User: The target is the Rap1a immunity protein domain-containing protein from Sphingomonas.

Target sequence: MKTILMAVALTVTLASPANAAMDVNTFLTKVAALKAKGMRALFSSDIGLLKREAGAAVTQIDAEKKARAKAGQPPLYCSPEGKKMSSDEMIAGLQEIPAAQRGMSLKDGFLRVIARRNPCP

Starting nanobody, numbered sequentially along the chain: QVQLQESGGGLVQAGGSLRLSCAASAADIRGYFMGWYRQAPGKERAAAAAANSDGTTYAADSVKGRFTISRDNAKNTVYLQMNSLKPEDTAVYYCAALLTRNSLNFYWGQGTQVTVSS

Predicted starting complex, target first:
């Protein structure tokens, strides 16, 4: 009776080159910091950063939606065509996420907010 | 969402003056920080001036004393008075708005060209 243990060298390639994706906590922290700057927030580079990160999150959600539809999988949310959530609504929804869970990616945070407000029948 | 339309640009000799206007629509500017950016040829976009609805203003050091931002909330319009113009002030000037409640509601217009000749 003998057991042969094959050591599998798992090379964990941190395949996240574009996955330095902002998490929900960092996004909300930077939004609050911009708000605290008052009118000088107009000149902060963080506006561009936060808009790019939000845009990337929306693009990833749209890509996942299309991939699920193509694969015949049930959708993660059901919204009317052309419906858009305001940035105020999105920020408020992210703030409802418990602080302990805000380590999730911004994409996952956005999806949670969208899905909660647009459930499937 | 606010829409912004700049006007008042043109060609002016050094030492001259121009007044830029930014007419806003679809939203009341009292909810926004209002400002002006400029982009000179081959350079990055730079801040010129900003105004809060409470009457406080900011001007970049390069234009302080020469440029004055003002707002007319009743006309939903923002102005940039540009005096003592220099060739270095040649740029496209953009009006911008940032919602005071939300740092992601940032809007700008199409821009108006200012050309200052020697």

All structures and binding effects here are computed, not measured.

The first mutant, T56I/N102R, replaces a threonine grazing target M39 and an asparagine hydrogen-bonded to target S87 and D88. Is complex formation favoured or disfavoured?

Model: Strongly disfavoured in the prediction. No reliable binding arrangement emerges, so contacts cannot explain the loss. The starting design remains the parent sequence.

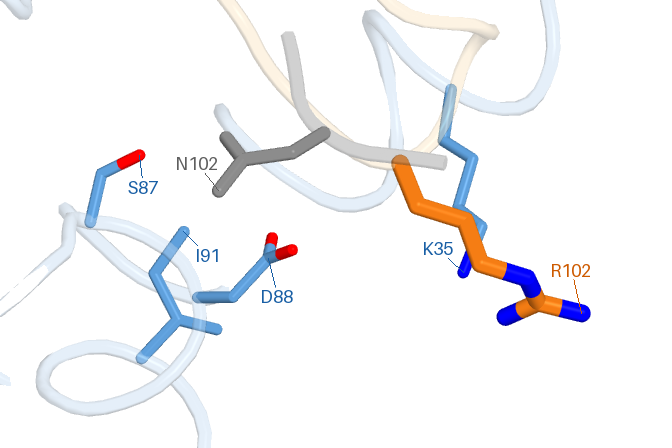
N102R overlaid on the parent's pose near target K35, S87, D88 and I91, with the old side chain gray, the new orange and target residues blue. Each close-up shows one of several predicted models, with close polar atoms joined by dashes; only those that persist from model to model count as bonds in the text.

User: In Y58I/L104I, the outgoing tyrosine touches target M39 and F43, and the leucine target F27 and L50. How does this mutant stack up against the parent?

Model: Ahead on predicted binding, so it becomes the parent sequence. I58 keeps both contacts and adds target R40, while I104 shifts to target V31, S87 and I91. Branched hydrophobic side chains may fit these helical surfaces better, though neither change is isolated.

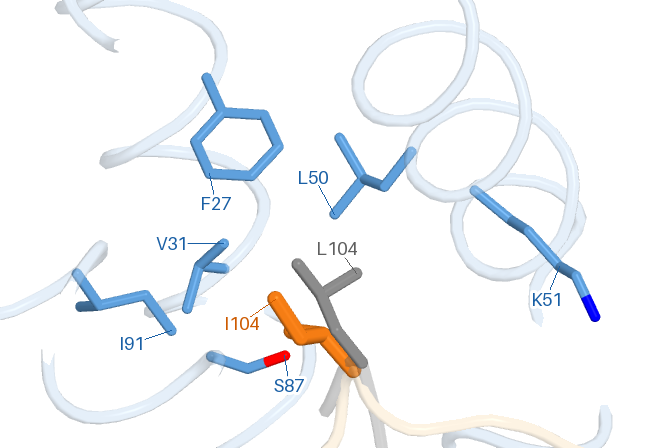
L104I among target F27, V31, L50, S87 and I91.

User: F33Y/G35E alters a ring resting on target G38 and M39 and a glycine just reaching target L42. Does it improve complementarity?

Model: No, predicted binding worsens sharply, with no dependable complex. Glutamate may force bulk and charge against the hydrophobic target L42.

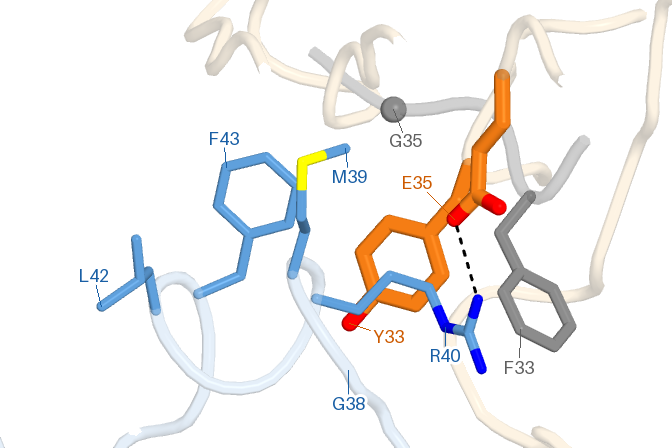
F33Y/G35E beside target G38, M39 and L42.

User: G35D/N102R changes that same glycine and removes an asparagine bonded to target D88. Is association favoured?

Model: It is predicted to be heavily disfavoured, and the binder's placement is uncertain. Both mutants with an acid at 35 fare badly, but so do both with R102, leaving either change suspect.

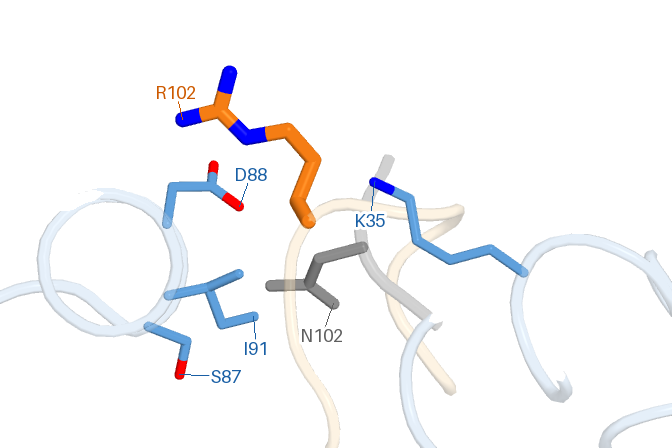
N102R superimposed on the parent's pose near target S87 and D88.

User: With S103Y/I104S, the original serine meets target L34 and K35, and the isoleucine target V31, S87 and I91. Where does it stand against the parent?

Model: Far behind in modelled binding. Y103 adds target G38 and A41, but S104 only skims target S87 and I91. Lost hydrophobic packing at 104 is the likely cost.

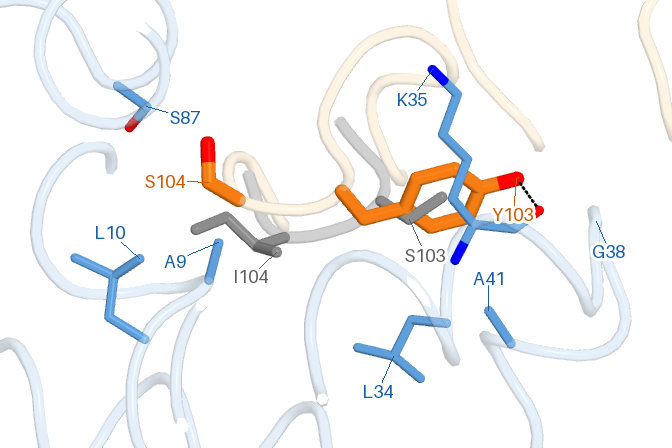
S103Y/I104S near target L34, K35, A41 and S87, with the parent overlaid on the new pose.

User: N52Y/I58L swaps an asparagine brushing target M39 and the isoleucine against target M39, R40 and F43. Is the fit better?

Model: No, computed binding is much worse, with no trustworthy arrangement to inspect. Tyrosine's bulk or leucine's different branching could be responsible.

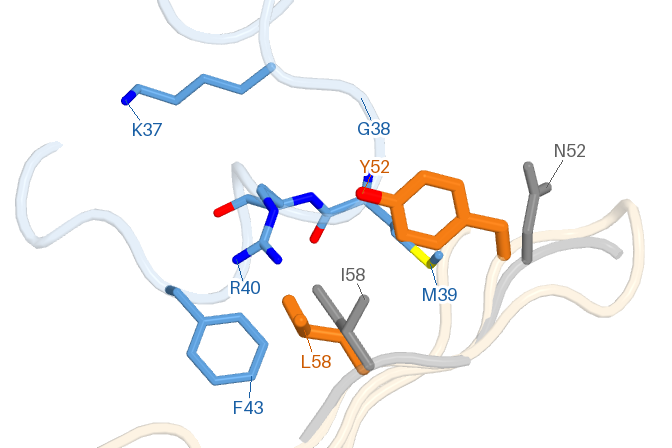
N52Y/I58L laid onto the parent's pose beside target M39, R40 and F43.

User: A50V/S103Y enlarges an alanine touching target L42 and the serine on target L34 and K35. Does it favour or disfavour the complex?

Model: Neither; predicted binding is about level, and the parent stays. V50 adds target M39 and F43, and Y103 again adds target G38 and A41, without evident benefit. Tyrosine's acceptability here points toward I104S as the earlier problem.

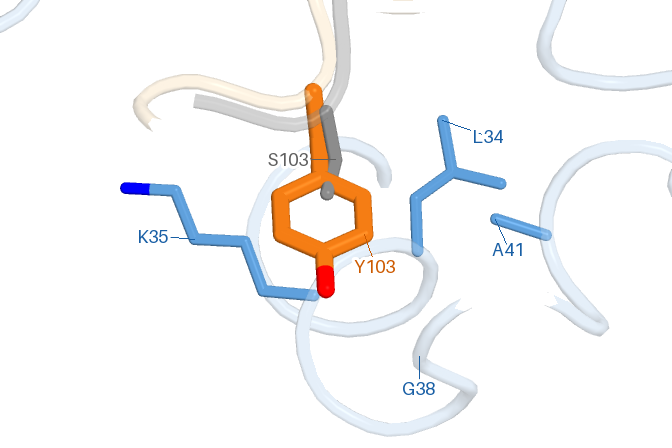
S103Y against target L34, K35, G38 and A41.

User: I58D/L98S replaces the isoleucine on target M39, R40 and F43 and a leucine on target A41, L42 and I47. How does it compare?

Model: It falls far behind in the prediction, without a credible docking position. Small polar side chains probably cover these largely hydrophobic patches poorly.

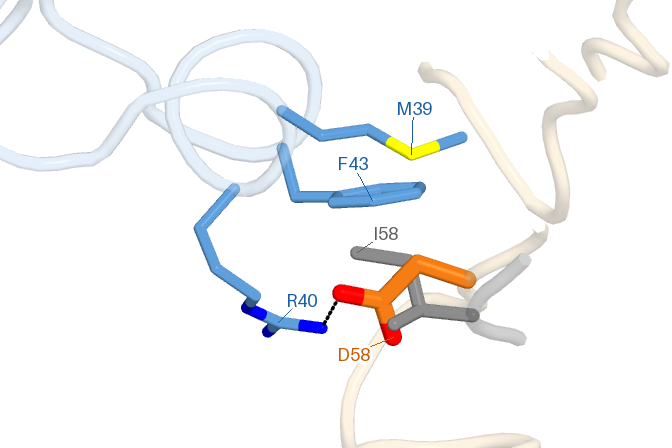
I58D beside target M39, R40 and F43.

User: L98I/N105F changes that leucine and an asparagine hydrogen-bonded to target S87. Does complementarity improve?

Model: No, binding is expected to weaken greatly. I98 retains only target L42, and F105 touches target S87 without the hydrogen bond. Either loss could matter.

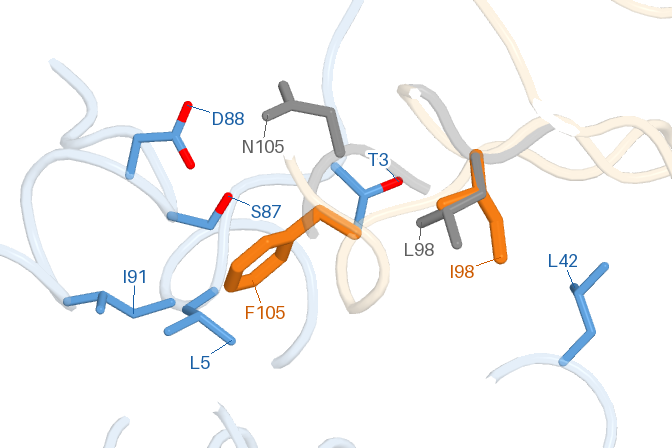
L98I/N105F near target L42, S87, D88 and I91, with the parent overlaid on the new pose.

User: T56M/I104T exchanges the threonine grazing target M39 and the isoleucine on target V31, S87 and I91. Is complex formation favoured?

Model: Strongly disfavoured, by prediction. M56 remains peripheral, while T104 contacts target F27 instead. As with serine, a smaller polar residue seems a poor substitute at 104.

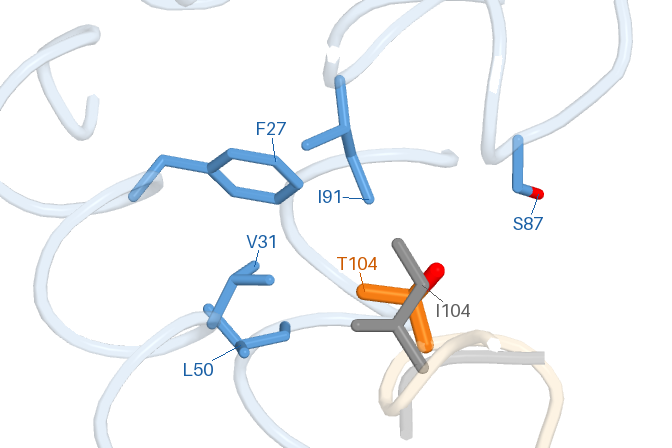
I104T among target F27, V31, S87 and I91.

User: T56N/F106L alters the same threonine and a phenylalanine that contacts target L42 and I47 and makes a backbone hydrogen bond to target K51. How does it stack up?

Model: Ahead in predicted binding, and both changes enter the parent sequence. N56 hardly reaches target M39, and L106 keeps only target I47, so the contacts do not explain the gain.

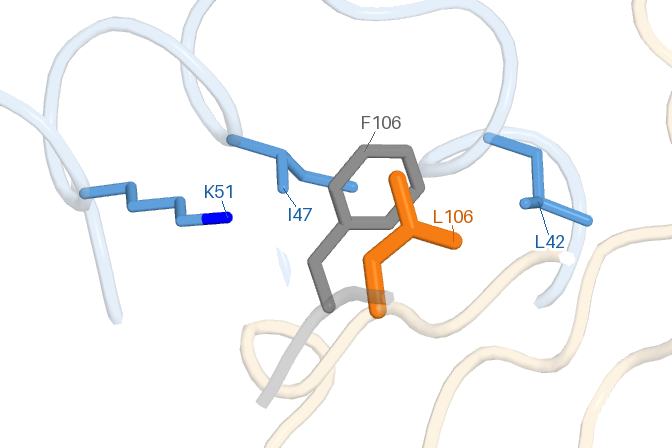
F106L beside target L42, I47 and K51.

User: A51N/N102Y replaces an alanine at the edge of target M39 and the asparagine bonded to target D88. Do the surfaces match better?

Model: No, modelled binding drops steeply. N51 stays marginal, and Y102 lies against target K35, giving up the hydrogen bond. That bond may help position the CDR3 loop.

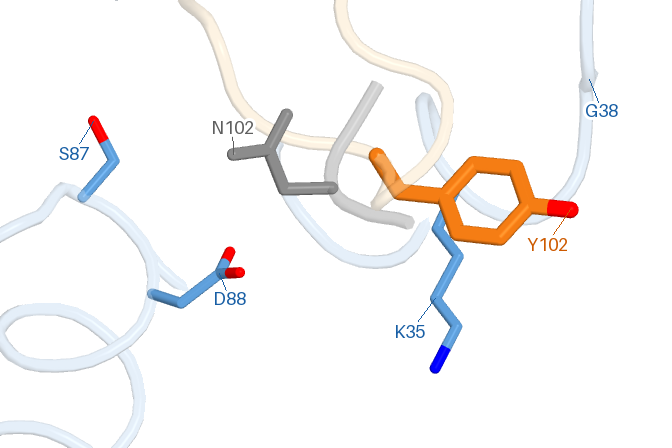
N102Y near target K35, G38, S87 and D88.

User: T100L/L106R changes a threonine with no lasting target contact and the leucine on target I47. Is association favoured or disfavoured?

Model: Favoured in the prediction, making this the parent sequence. L100 has no steady partner, R106 keeps target I47, and binder F33 regains target L42. Arginine's long stem may stand in for leucine, but the source of the gain is unclear.

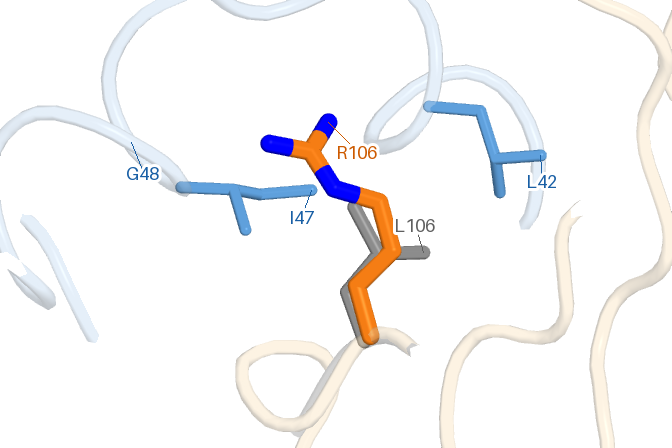
L106R beside target L42, I47 and G48.

User: R101N/R106N removes one arginine salt-bridged to target D88 and another lying on target I47. How does it compare with the parent?

Model: Far behind in computed binding. N101 makes a backbone hydrogen bond to target K35 instead, and N106 only brushes target L42, I47 and K51. Losing charge pairing and reach plausibly hurts.

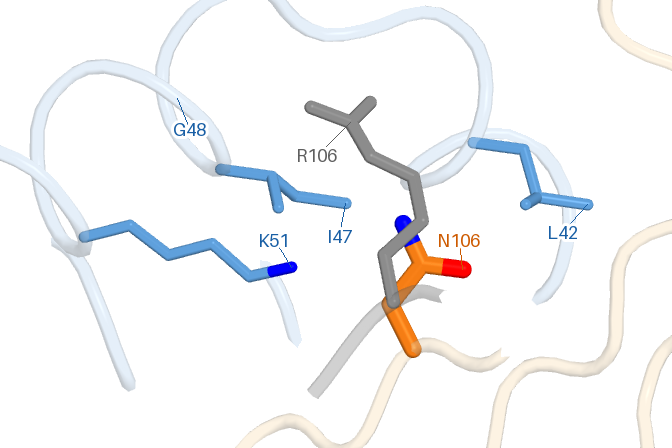
R106N near target L42, I47, G48 and K51.

User: I58M/R106M replaces the isoleucine on target M39, R40 and F43 and the arginine on target I47. Does the fit improve?

Model: No, predicted binding worsens. Both methionines keep those partners, but binder L98 loses target A41 and I47, and binder F33 loses target L42. New CDR3 contacts with target K35 and G38 apparently do not compensate.

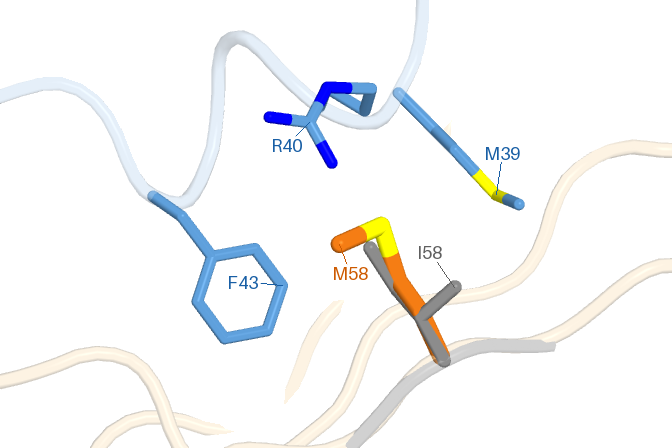
I58M beside target M39, R40 and F43, with the parent overlaid on the new pose.

User: L98I/S103R alters the leucine on target A41, L42 and I47 and the serine on target L34 and K35. Is the complex favoured?

Model: It is predicted to be strongly disfavoured, with no reliable placement. Both L98I mutants fare badly, suggesting that leucine's shape matters, though arginine might also repel target K35.

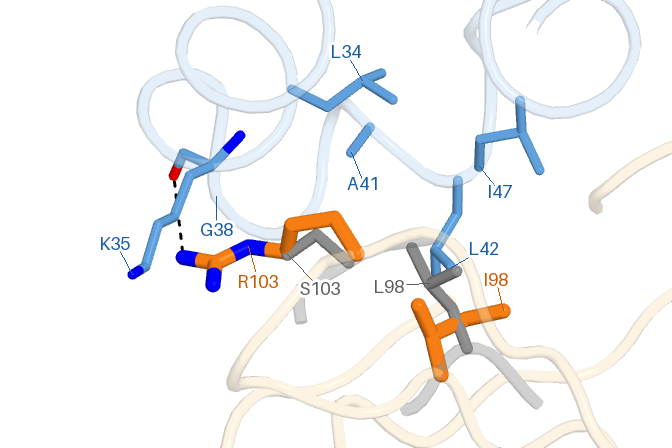
L98I/S103R among target L34, K35, A41, L42 and I47.

User: F33V/L98Y shrinks the ring on target G38, M39 and L42 and enlarges that same leucine. Where does it stand?

Model: Far behind the parent in expected binding. V33 loses target G38, and although Y98 keeps leucine's partners, binder N102 loses its bond to target D88. The larger residue may displace CDR3.

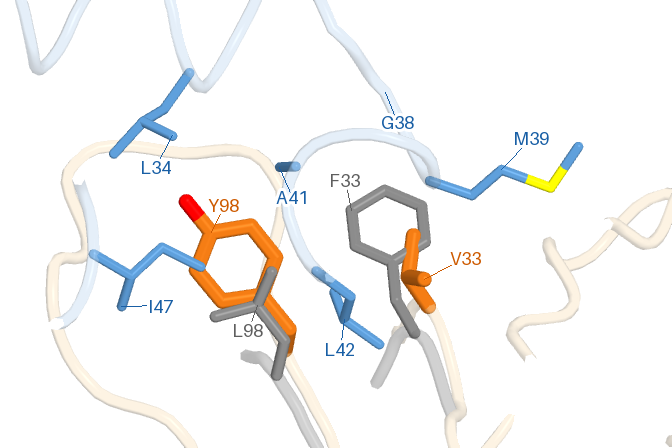
F33V/L98Y near target G38, M39, A41, L42 and I47.

User: F33Y/S103D changes the same phenylalanine and the serine touching target L34 and K35. Does it improve complementarity?

Model: No, predicted binding is far weaker. Y33 loses target L42, D103 switches to a hydrogen bond with target S87, and binder R101 and N102 lose their bonds to target D88. An added acid near that target aspartate may disrupt the polar network.

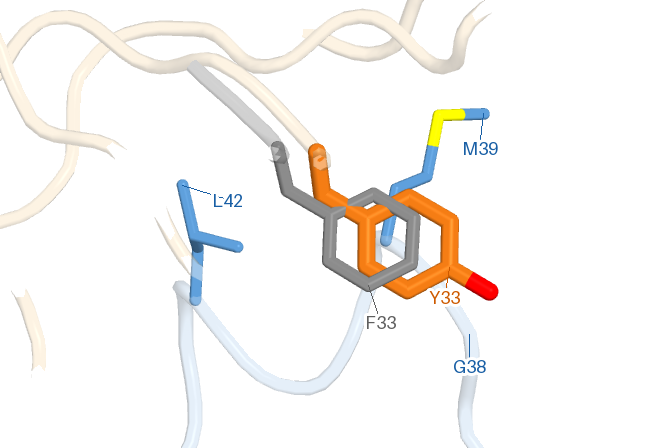
F33Y beside target G38, M39 and L42.

User: Which design comes out best, and what does this target want from a binder?

Model: The best carries T56N/Y58I/T100L/L104I/F106R. It is predicted to bind far better than the start, with a confidently modelled interface.

Final sequence: QVQLQESGGGLVQAGGSLRLSCAASAADIRGYFMGWYRQAPGKERAAAAAANSDGNTIAADSVKGRFTISRDNAKNTVYLQMNSLKPEDTAVYYCAALLLRNSINRYWGQGTQVTVSS

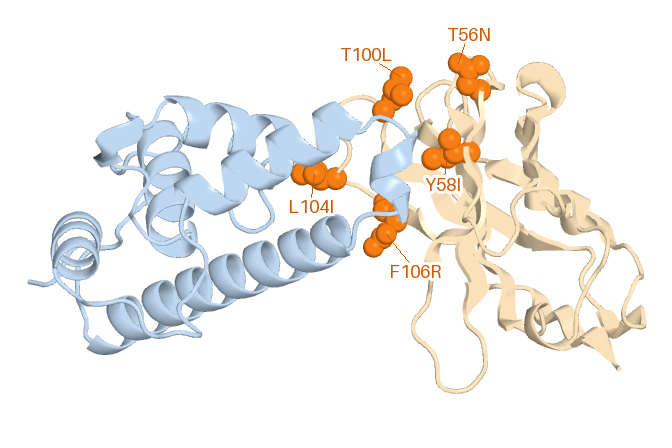
The final complex, with the target pale blue, the binder pale orange and the changed side chains as orange spheres.

The predictions favour hydrophobic cover over target M39, L42, F43 and I47, supplied by binder F33, A47, A50, I58 and L98, with Y37 hydrogen-bonding to the backbone of target L42. They also favour isoleucine at 104 against target V31 and I91, and arginine at 106 along target I47. On the polar side, binder R101 and N102 pair with target D88, and N105 with target S87. Binder position 103 suits serine, with tyrosine tolerated alongside A50V.

Since changes come in pairs, individual preferences remain inferences. With that caution, the predictions argue against acids at binder 35, 58 or 103, small polar residues at 104, replacing L98, and sacrificing the bonds to target S87 and D88.